# Editing a nanobody against a DUF3237 domain-containing protein

The target is a DUF3237 domain-containing protein from Pseudomonadota.

Target sequence: MTCPDNARPTLIKRLDIEVDIAPALTLGEVAEGTRMNYPITGGRFTLFCPSTEQINGTVMPGGYDYFLEMADATGRLDAVYSLMTDAGELINIRNQGWLTLTAEGQLQVKAGIWPVARKDYLCRCSPVLQAARGRLNWLNTAVLIGEVDYPSDSKVMIRCYALA

Starting nanobody, numbered sequentially rather than by an antibody scheme: QVQLQESGGGLEQAGDSLRLSCAASGLTVSNYDMGWFRQAPGKEREFVAYIYSSGGTTYYTNSVKGRFTISRDNAKNTVYLQMNSLKPEDTAVYYCAREDEDSKGLFGLPRLYWGQGTQVTVSS

Co-folded model of the target and the binder:
Amino acid sequence: MTCPDNARPTLIKRLDIEVDIAPALTLGEVAEGTRMNYPITGGRFTLFCPSTEQINGTVMPGGYDYFLEMADATGRLDAVYSLMTDAGELINIRNQGWLTLTAEGQLQVKAGIWPVARKDYLCRCSPVLQAARGRLNWLNTAVLIGEVDYPSDSKVMIRCYALA
Amino acid sequence: QVQLQESGGGLEQAGDSLRLSCAASGLTVSNYDMGWFRQAPGKEREFVAYIYSSGGTTYYTNSVKGRFTISRDNAKNTVYLQMNSLKPEDTAVYYCAREDEDSKGLFGLPRLYWGQGTQVTVSS
């Protein structure tokens, strides 16, 4: 069976998040690898609504990325936290994803370097959001995928798109 | 006590060739993944070339591919970096490294044990 080439889905920008994190609280070795809890301490976000309105806000402190470092230089993201719009609207987010390193990225990490150059990792995620009824209700049924970048060891950049 | 000793650095002109050596003592180089890294003034140490213990597969950073060759001589317990077609941007302190199998760093990857470095300077 072949898919028609002209059935390719379209992606529309919906969310940018800058997340501030603190050094991990190491749980230790579990069956799948090493569990590392990264506290989320703040940040900022912008929503790009279907109405074309842009909504700004802050990343609430108090959540965590329950990160798993796996044996093959693979990381599993599982971040649970909240966002607050400038108008006081709360949004819950659970963001799961995968981080992999190129061979060169692994060698740089062995040398004690993190973050490595953007070409040396791939990080993609699928955040799920929850919002109250109202102008943000569209978030509750949005199917999002995102690109994750690490500009420093204390900041994570996430750019998310909806399936149109 | 130093277990890795780099040698062969020096002052060269662009286009010249140079061979760095990393003599090991207290370890058998064929048992370890080994590599060369470099650090230019004011920059972080960066990967150059790597040779894996299993199979002898090699890997290179893009800026040196086709110009540099990593090799090892198990009889001399030595790892080499043959540097051809040198460019001024190759100017750096070059470090030999081996994996420290008893350590764990980020992503569960072993940390590296370092030599003392050898200066390579390439003038235009």
């Amino acid at each position: 069976m072949t898919c028609p080439d002209n059935a390719r889905p379209t992606l529309i920008k919906r969310l940018d998040i800058e997340v501030d994190i603190a050094p991990a609280l190491t749980l230790g070795e579990v069956a799948e690898g090493t569990r590392m809890n990264y506290p989320i301490t703040g940040g900022r976000f912008t929503l790009f609504c279907p109405s074309t309105e842009q909504i700004n806000g802050t990343v609430m402190p108090g959540g965590y990325d329950y990160f798993l470092e796996m044996a093959d230089a693979t990381g599993r993201l599982d971040a649970v936290y909240s966002l607050m719009t400038d108008a006081g609207e709360l949004i819950n987010i659970r963001n799961q994803g995968w981080l992999t390193l190129t061979a060169e990225g692994q060698l740089q990490v062995k040398a004690g370097i993190w973050p490595v150059a953007r070409k040396d990792y791939l990080c993609r995620c699928s955040p799920v959001l929850q919002a109250a009824r109202g102008r943000l209700n569209w978030l509750n049924t949005a199917v999002l995928i995102g690109e994750v970048d690490y500009p420093s060891d204390s900041k994570v950049m996430i750019r998310c798109y909806a399936l149109a | 006590q130093v277990q890795l000793q780099e040698s062969g650095g020096g002052l060269e002109q662009a286009g010249d060739s140079l061979r760095l050596s990393c003599a090991a003592s207290g370890l058998t180089v064929s048992n370890y993944d080994m590599g060369w890294f470099r650090q230019a003034p004011g920059k972080e140490r960066e990967f150059v070339a790597y040779i894996y213990s299993s199979g002898g597969t090699t890997y290179y950073t893009n800026s040196v591919k086709g110009r540099f060759t990593i090799s090892r001589d198990n009889a001399k317990n030595t790892v080499y970096l043959q540097m051809n077609s040198l460019k001024p941007e190759d100017t750096a302190v070059y470090y030999c490294a081996r994996e420290d199998e008893d350590s764990k760093g980020l992503f569960g990857l072993p940390r590296l044990y370092w030599g003392q470095g050898t200066q390579v300077t390439v003038s235009s």

All structures and outcomes here are computed predictions about the binding interface, not measurements.

## Trial 1

Q: What is the predicted binding outcome of G105Y, L109S and L112Q, all in the binder's CDR3 loop?

A: Greatly impaired binding, so the start remains the working design. There, binder L109 packs against target A73, Q106, V109 and K110, and binder L112 against target K110 and A111. Binder G105 only grazes target E69. The variant has no reliable pose. Making both leucines polar may remove needed packing, though the bulky tyrosine could also interfere.

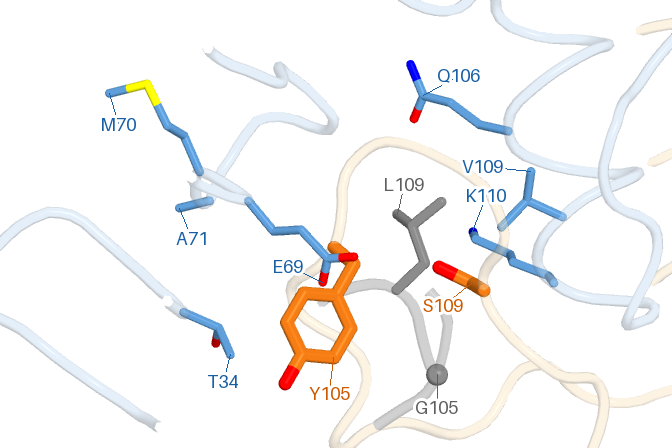
L109S and G105Y on the earlier pose near target E69, V109 and K110, with old side chains gray, new ones orange and target residues blue. Only one of the repeated predictions is pictured each time, with dashes for its possible hydrogen bonds; the text follows the consensus of the predictions, so the two can differ.

## Trial 2

Q: With Y59L in CDR2, plus R111G and L112F in CDR3, would the binder be expected to hold the target more firmly?

A: Yes, more firmly, and all three edits enter the working design. Binder L59 keeps the tyrosine's contact with target A103 but not E104. Binder F112 packs on the target helix at K110 and A111, as leucine did, without its backbone hydrogen bond. Binder L106 gains target V109, while binder P110 loosens from target K110. The ring may cover the helix better, and losing arginine may ease repulsion from target K110, but no edit is isolated.

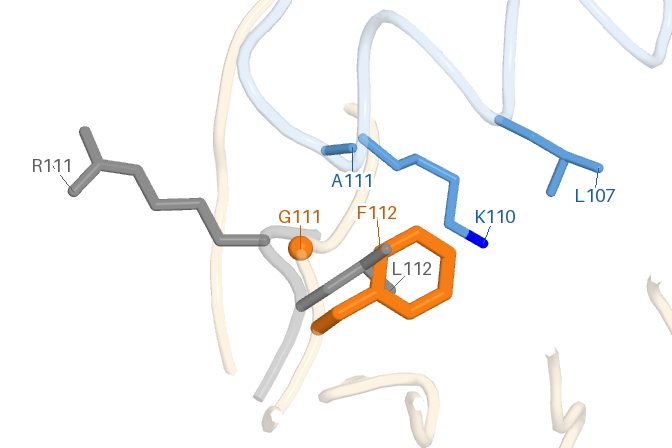
L112F and R111G beside target L107, K110 and A111.

## Trial 3

Q: Do the CDR3 edits E99D and F107Y sacrifice predicted binding strength?

A: Yes, strength is sacrificed, and neither is kept. Binder D99 preserves the salt bridge to target K110. Binder F107 nestles among target F67, L99, L101, V109 and W114, with a backbone hydrogen bond to target E69, whereas tyrosine merely brushes target M36 and E69. Binder L109 also loses packing. This hydrophobic pocket probably accommodates a hydroxyl poorly.

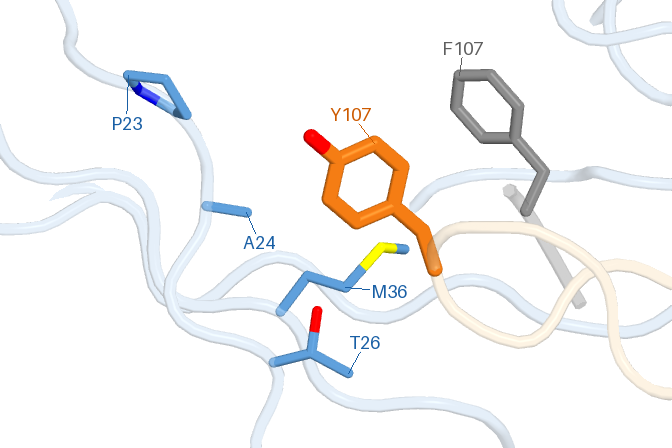
F107Y near target P23, A24, T26 and M36, with the old binder laid onto the new pose.

## Trial 4

Q: Is the modelled binder improved by L106I and F112W in CDR3?

A: It appears not; predicted binding worsens sharply. In the working design, binder L106 rests on target V109 and W114, and binder F112 on target K110 and A111. The variant finds no convincing placement. Both replacements are hydrophobic, so shape may matter: isoleucine branches nearer the backbone, and tryptophan needs more room.

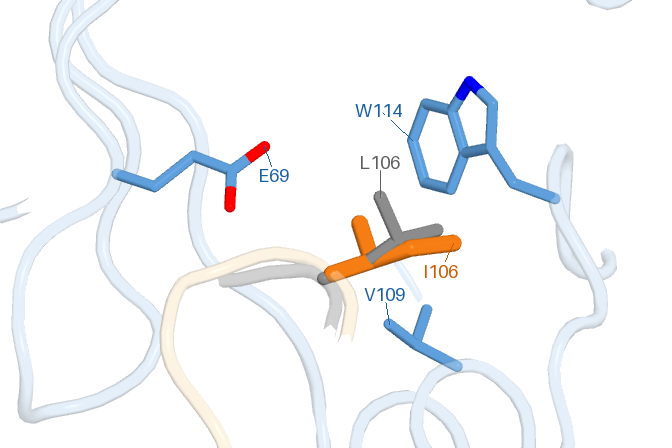
L106I beside target E69, V109 and W114.

## Trial 5

Q: How is binding predicted to respond to G111K and F112R in CDR3?

A: It is severely impaired, and both are dropped. Binder G111 lies at the edge of target K110, while binder F112 packs on that lysine and target A111. The new model has no dependable pose. Replacing a ring and adding positive charges beside a lysine plausibly trades packing for repulsion.

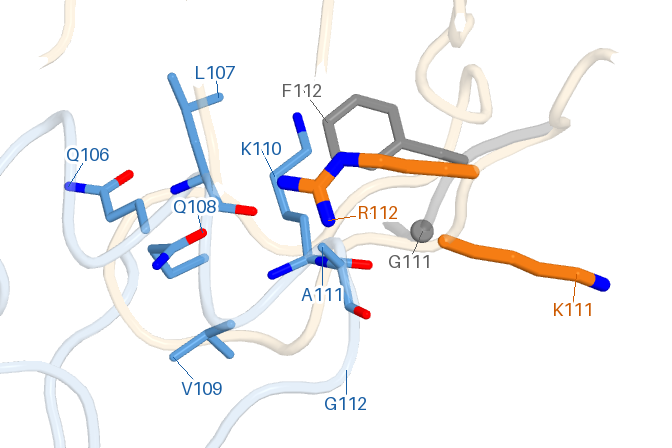
F112R and G111K on the earlier pose, near target L107, K110 and A111.

## Trial 6

Q: Would G105V and L109I in CDR3 give the binder a firmer predicted hold?

A: No, a far weaker one. Binder G105 skims target E69, and binder L109 sits against target A73, Q106, V109 and K110; after the edits, the binder cannot be placed with confidence. Valine and isoleucine both restrict the backbone, which may distort the loop around binder F107.

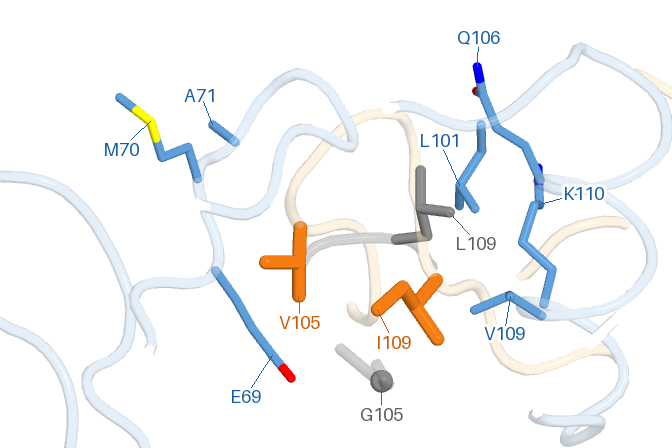
L109I and G105V on the earlier pose, near target E69, Q106, V109 and K110.

## Trial 7

Q: Do G105A, G108A and L109G in CDR3 cost the binder predicted strength?

A: Yes, a great deal, and the working design stands. Both binder glycines lie lightly against target E69, and the change to glycine removes binder L109's packing on the target helix and A73. No trustworthy pose emerges, so the contacts cannot show which edit matters.

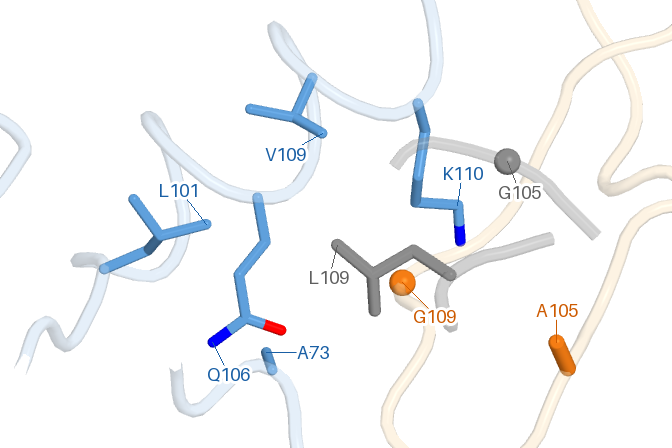
L109G and G105A on the earlier pose, near target A73, Q106, V109 and K110.

## Trial 8

Q: Is the binder predicted to benefit from Y52Q in CDR2 and L106F in CDR3?

A: It appears not; binding worsens. Binder Q52 loses the tyrosine's faint contact with target A103, while binder F106 packs on target V109 and W114 as leucine does. Binder E99 gains packing on target K110, but the framework suffers: binder F37 leaves target L107, and binder F47 loses its backbone hydrogen bond to target Q108. The binder may be shifting along the helix.

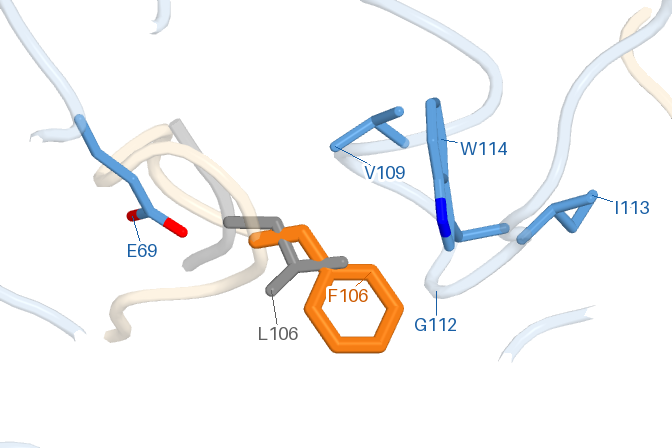
L106F beside target V109, I113 and W114.

## Trial 9

Q: What binding outcome is computed for F107V, L109N and F112Y in CDR3?

A: Heavily impaired binding, with no credible pose. Binder F107 fills the pocket around target F67, and binder L109 and F112 both lean on target K110. Valine is probably too short for that pocket, while the other edits add polar groups to packed surfaces. None is kept.

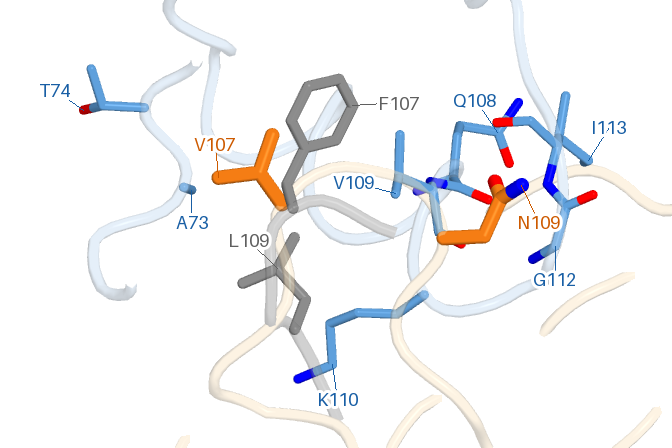
F107V and L109N on the earlier pose, near target A73, V109 and K110.

## Trial 10

Q: If CDR3 carried F107Q and P110L, would the modelled binder hold on more firmly?

A: No, much less firmly. Binder F107 has hydrophobic partners such as target F67, L99 and L101, whereas binder P110 hardly reaches target K110. The variant's placement is uncertain. A polar amide likely suits the pocket poorly, and removing proline may loosen the loop.

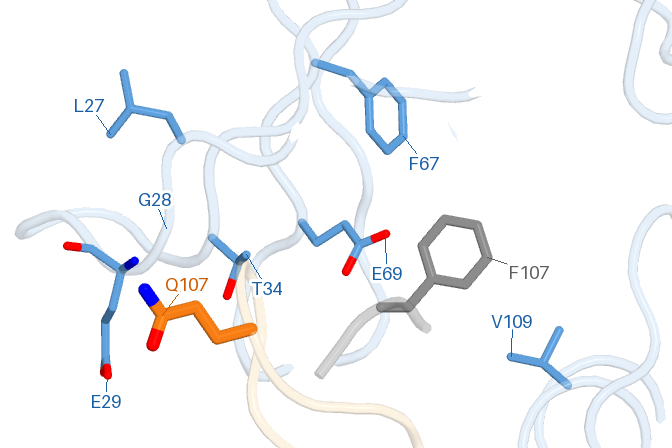
F107Q on the earlier pose, near target F67, E69 and V109.

## Trial 11

Q: Is predicted strength sacrificed by Y52I in CDR2 and F112V in CDR3?

A: Yes, substantially, and both are discarded. Binder Y52 just reaches target A103, and binder F112 covers target K110 and A111, so they flank the target helix. The variant has no reliable pose. Valine may be too short to replace the ring, although the CDR2 edit could contribute.

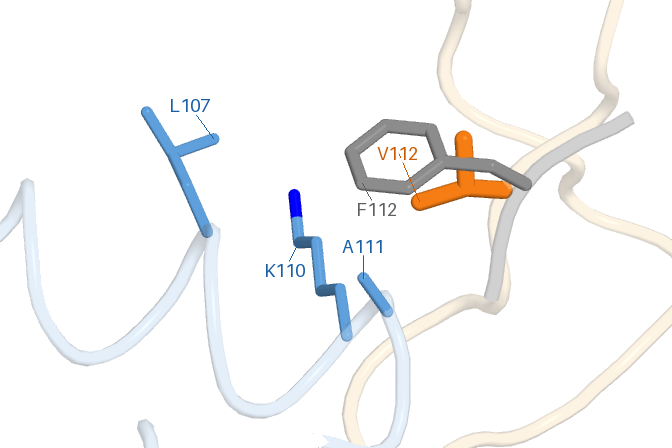
F112V beside target L107, K110 and A111.

## Trial 12

Q: Do L59Y in CDR2 and G111S in CDR3 improve the binder in the prediction?

A: It appears not; binding worsens markedly. The restored binder Y59 packs on target E104 instead of A103, and binder S111 only brushes target K110, as glycine does. Binder P110 regains packing on that lysine, but binder F37 loses target L107. These modest shifts do not readily explain so large a drop.

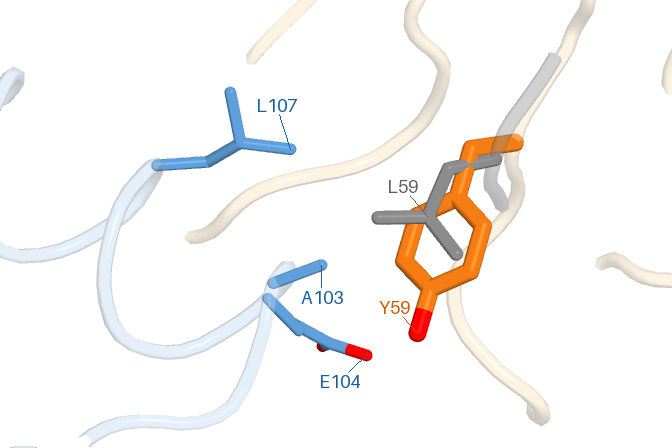
L59Y beside target A103, E104 and L107.

## Trial 13

Q: What is the expected effect on binding of G55D in CDR2 and G108A in CDR3?

A: Improved binding, and both join the working design. Binder position 55 makes no lasting target contact before or after. Binder A108 lightly touches target T34 and M36 as well as E69, while binder L109 loses its packing on target V109. Alanine may steady the loop against the target's strands, but the contacts explain little of the gain.

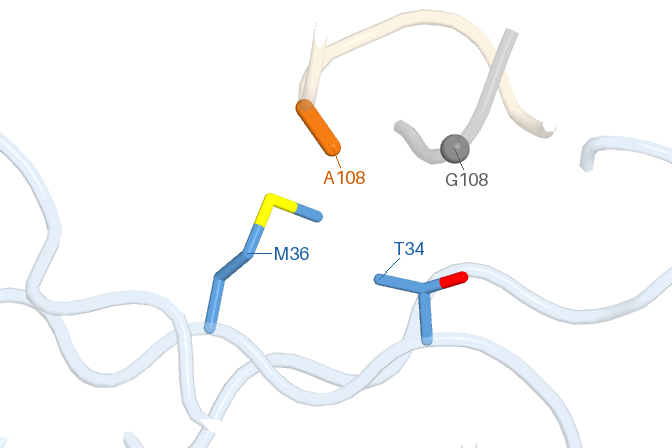
G108A near target T34 and M36, with the old binder laid onto the new pose.

## Trial 14

Q: Given L59Y in CDR2 and F112Y in CDR3, would the binder be predicted to grip more firmly?

A: No, far less firmly. Binder L59 packs on target A103 and binder F112 on target K110 and A111, but the variant has no dependable pose. Since the start docks with Y59, suspicion falls on the new hydroxyl at 112, though reversing L59 also accompanies the decline in trial 12.

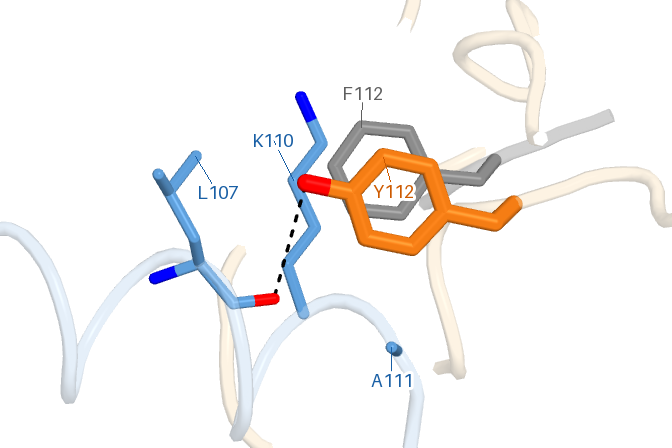
F112Y beside target L107, K110 and A111.

## Trial 15

Q: Do G111R and F112R in CDR3 give up predicted binding strength?

A: Yes, a large amount, and neither is carried forward. Binder G111 now forms a backbone-to-backbone hydrogen bond with target K110, beside binder F112's packing. The variant cannot be docked convincingly. The start tolerates R111, so losing the ring or doubling the charge near that lysine seems the likelier cause.

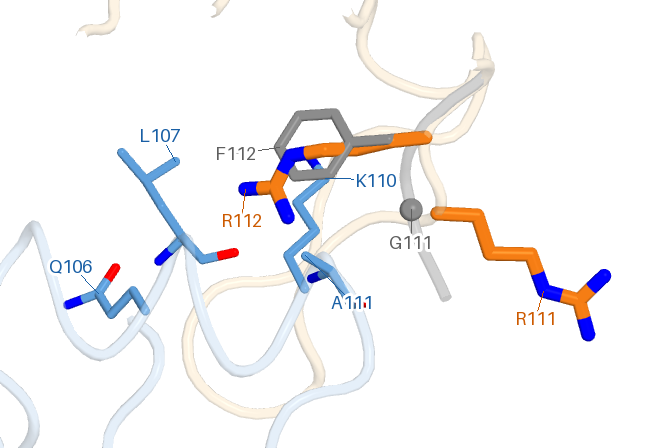
F112R and G111R on the earlier pose, near target L107, K110 and A111.

## Trial 16

Q: Is the modelled binder better with Y52F and L59V in CDR2 and F112R in CDR3?

A: It appears not; predicted binding falls steeply, with no credible pose. Binder Y52 skims target A103 and L107, binder L59 rests on target A103, and binder F112 on target K110 and A111. The CDR2 edits are chemically milder, and every variant with R112 fares badly, which suggests arginine is a poor fit there.

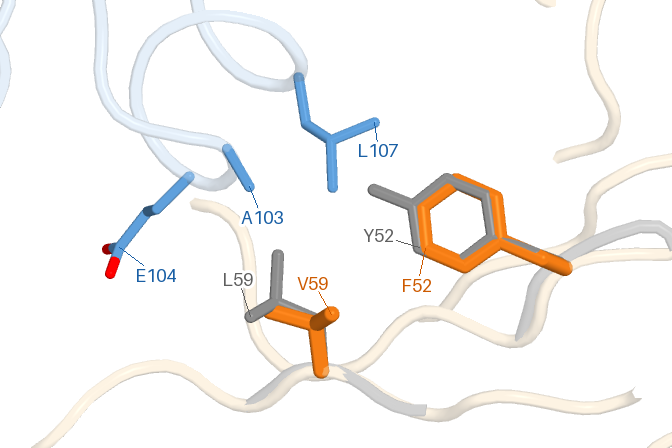
L59V and Y52F on the earlier pose, near target A103, E104 and L107.

## Trial 17

Q: What do G105A and L109G in CDR3 do to predicted binding?

A: They improve it, and both enter the working design. Binder A105 packs on target T34, where glycine only grazed target E69. Binder L109 has by now just a faint contact with target K110, which glycine retains, so little packing is lost. This variant differs from the poorly scoring one in trial 7 only by G55D. That aspartate has no steady target contact, so the contacts leave the contrast unexplained.

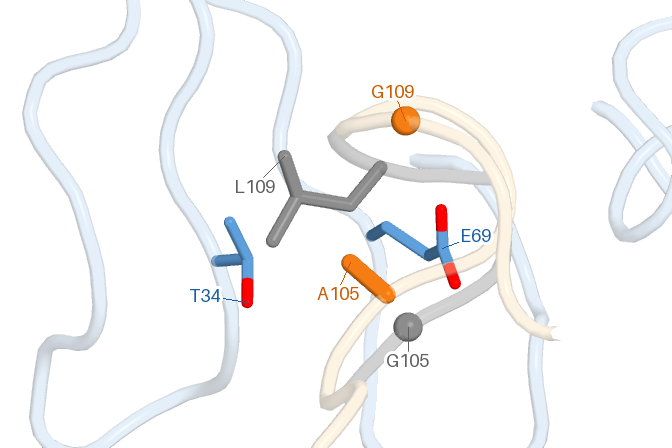
G105A and L109G near target T34 and E69.

## Trial 18

Q: With L59E in CDR2, plus F107L and P110R in CDR3, would the predicted hold be firmer?

A: No, much weaker, and none is kept. Binder E59 still packs on target A103, and binder R110 brushes target K110 as proline does. Binder L107 retains target M36, F67 and V109 and the backbone bond to target E69, but loses target L99, L101 and W114. It probably underfills the pocket, while the new charges may be repelled by target E104 and K110.

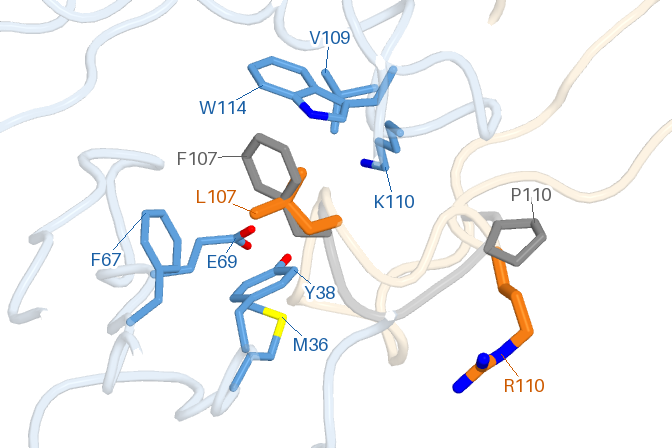
F107L and P110R near target M36, F67, V109, K110 and W114.

## The resulting design

The best design comes from trial 17 and carries G55D, Y59L, G105A, G108A, L109G, R111G and L112F. It is predicted to bind far better than the start, with a confidently modelled interface.

Final sequence: QVQLQESGGGLEQAGDSLRLSCAASGLTVSNYDMGWFRQAPGKEREFVAYIYSSDGTTLYTNSVKGRFTISRDNAKNTVYLQMNSLKPEDTAVYYCAREDEDSKALFAGPGFYWGQGTQVTVSS

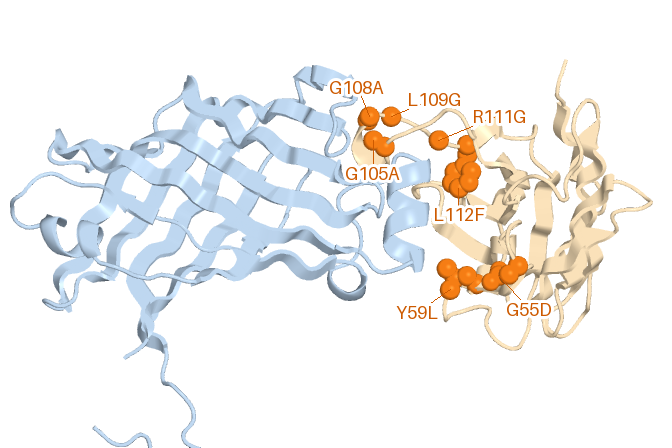
The whole final complex, with the target pale blue, the binder pale orange and side chains that differ from the start as orange spheres.

## What this target wants from a binder

The predictions favor phenylalanine at binder 107, filling the pocket of target M36, F67, L99, L101, V109 and W114. Its backbone and that of binder L106 hydrogen-bond to target E69. Small residues around it, binder A105, A108 and G109, work together in the presence of D55.

The target helix from A103 to A111 favors hydrophobic cover from binder F37, F47, Y50, L59, L106, F112 and W114. Polar links complete the fit: binder T61 bonds to target E104, binder E99 forms a salt bridge with target K110, and binder G111 bonds to that lysine's backbone.

The predictions argue against smaller or more polar residues at binder 107, against polar, much bulkier or short branched residues at binder 112, and against added positive charge near target K110. Because every trial combines edits, these preferences are inferences from recurring patterns.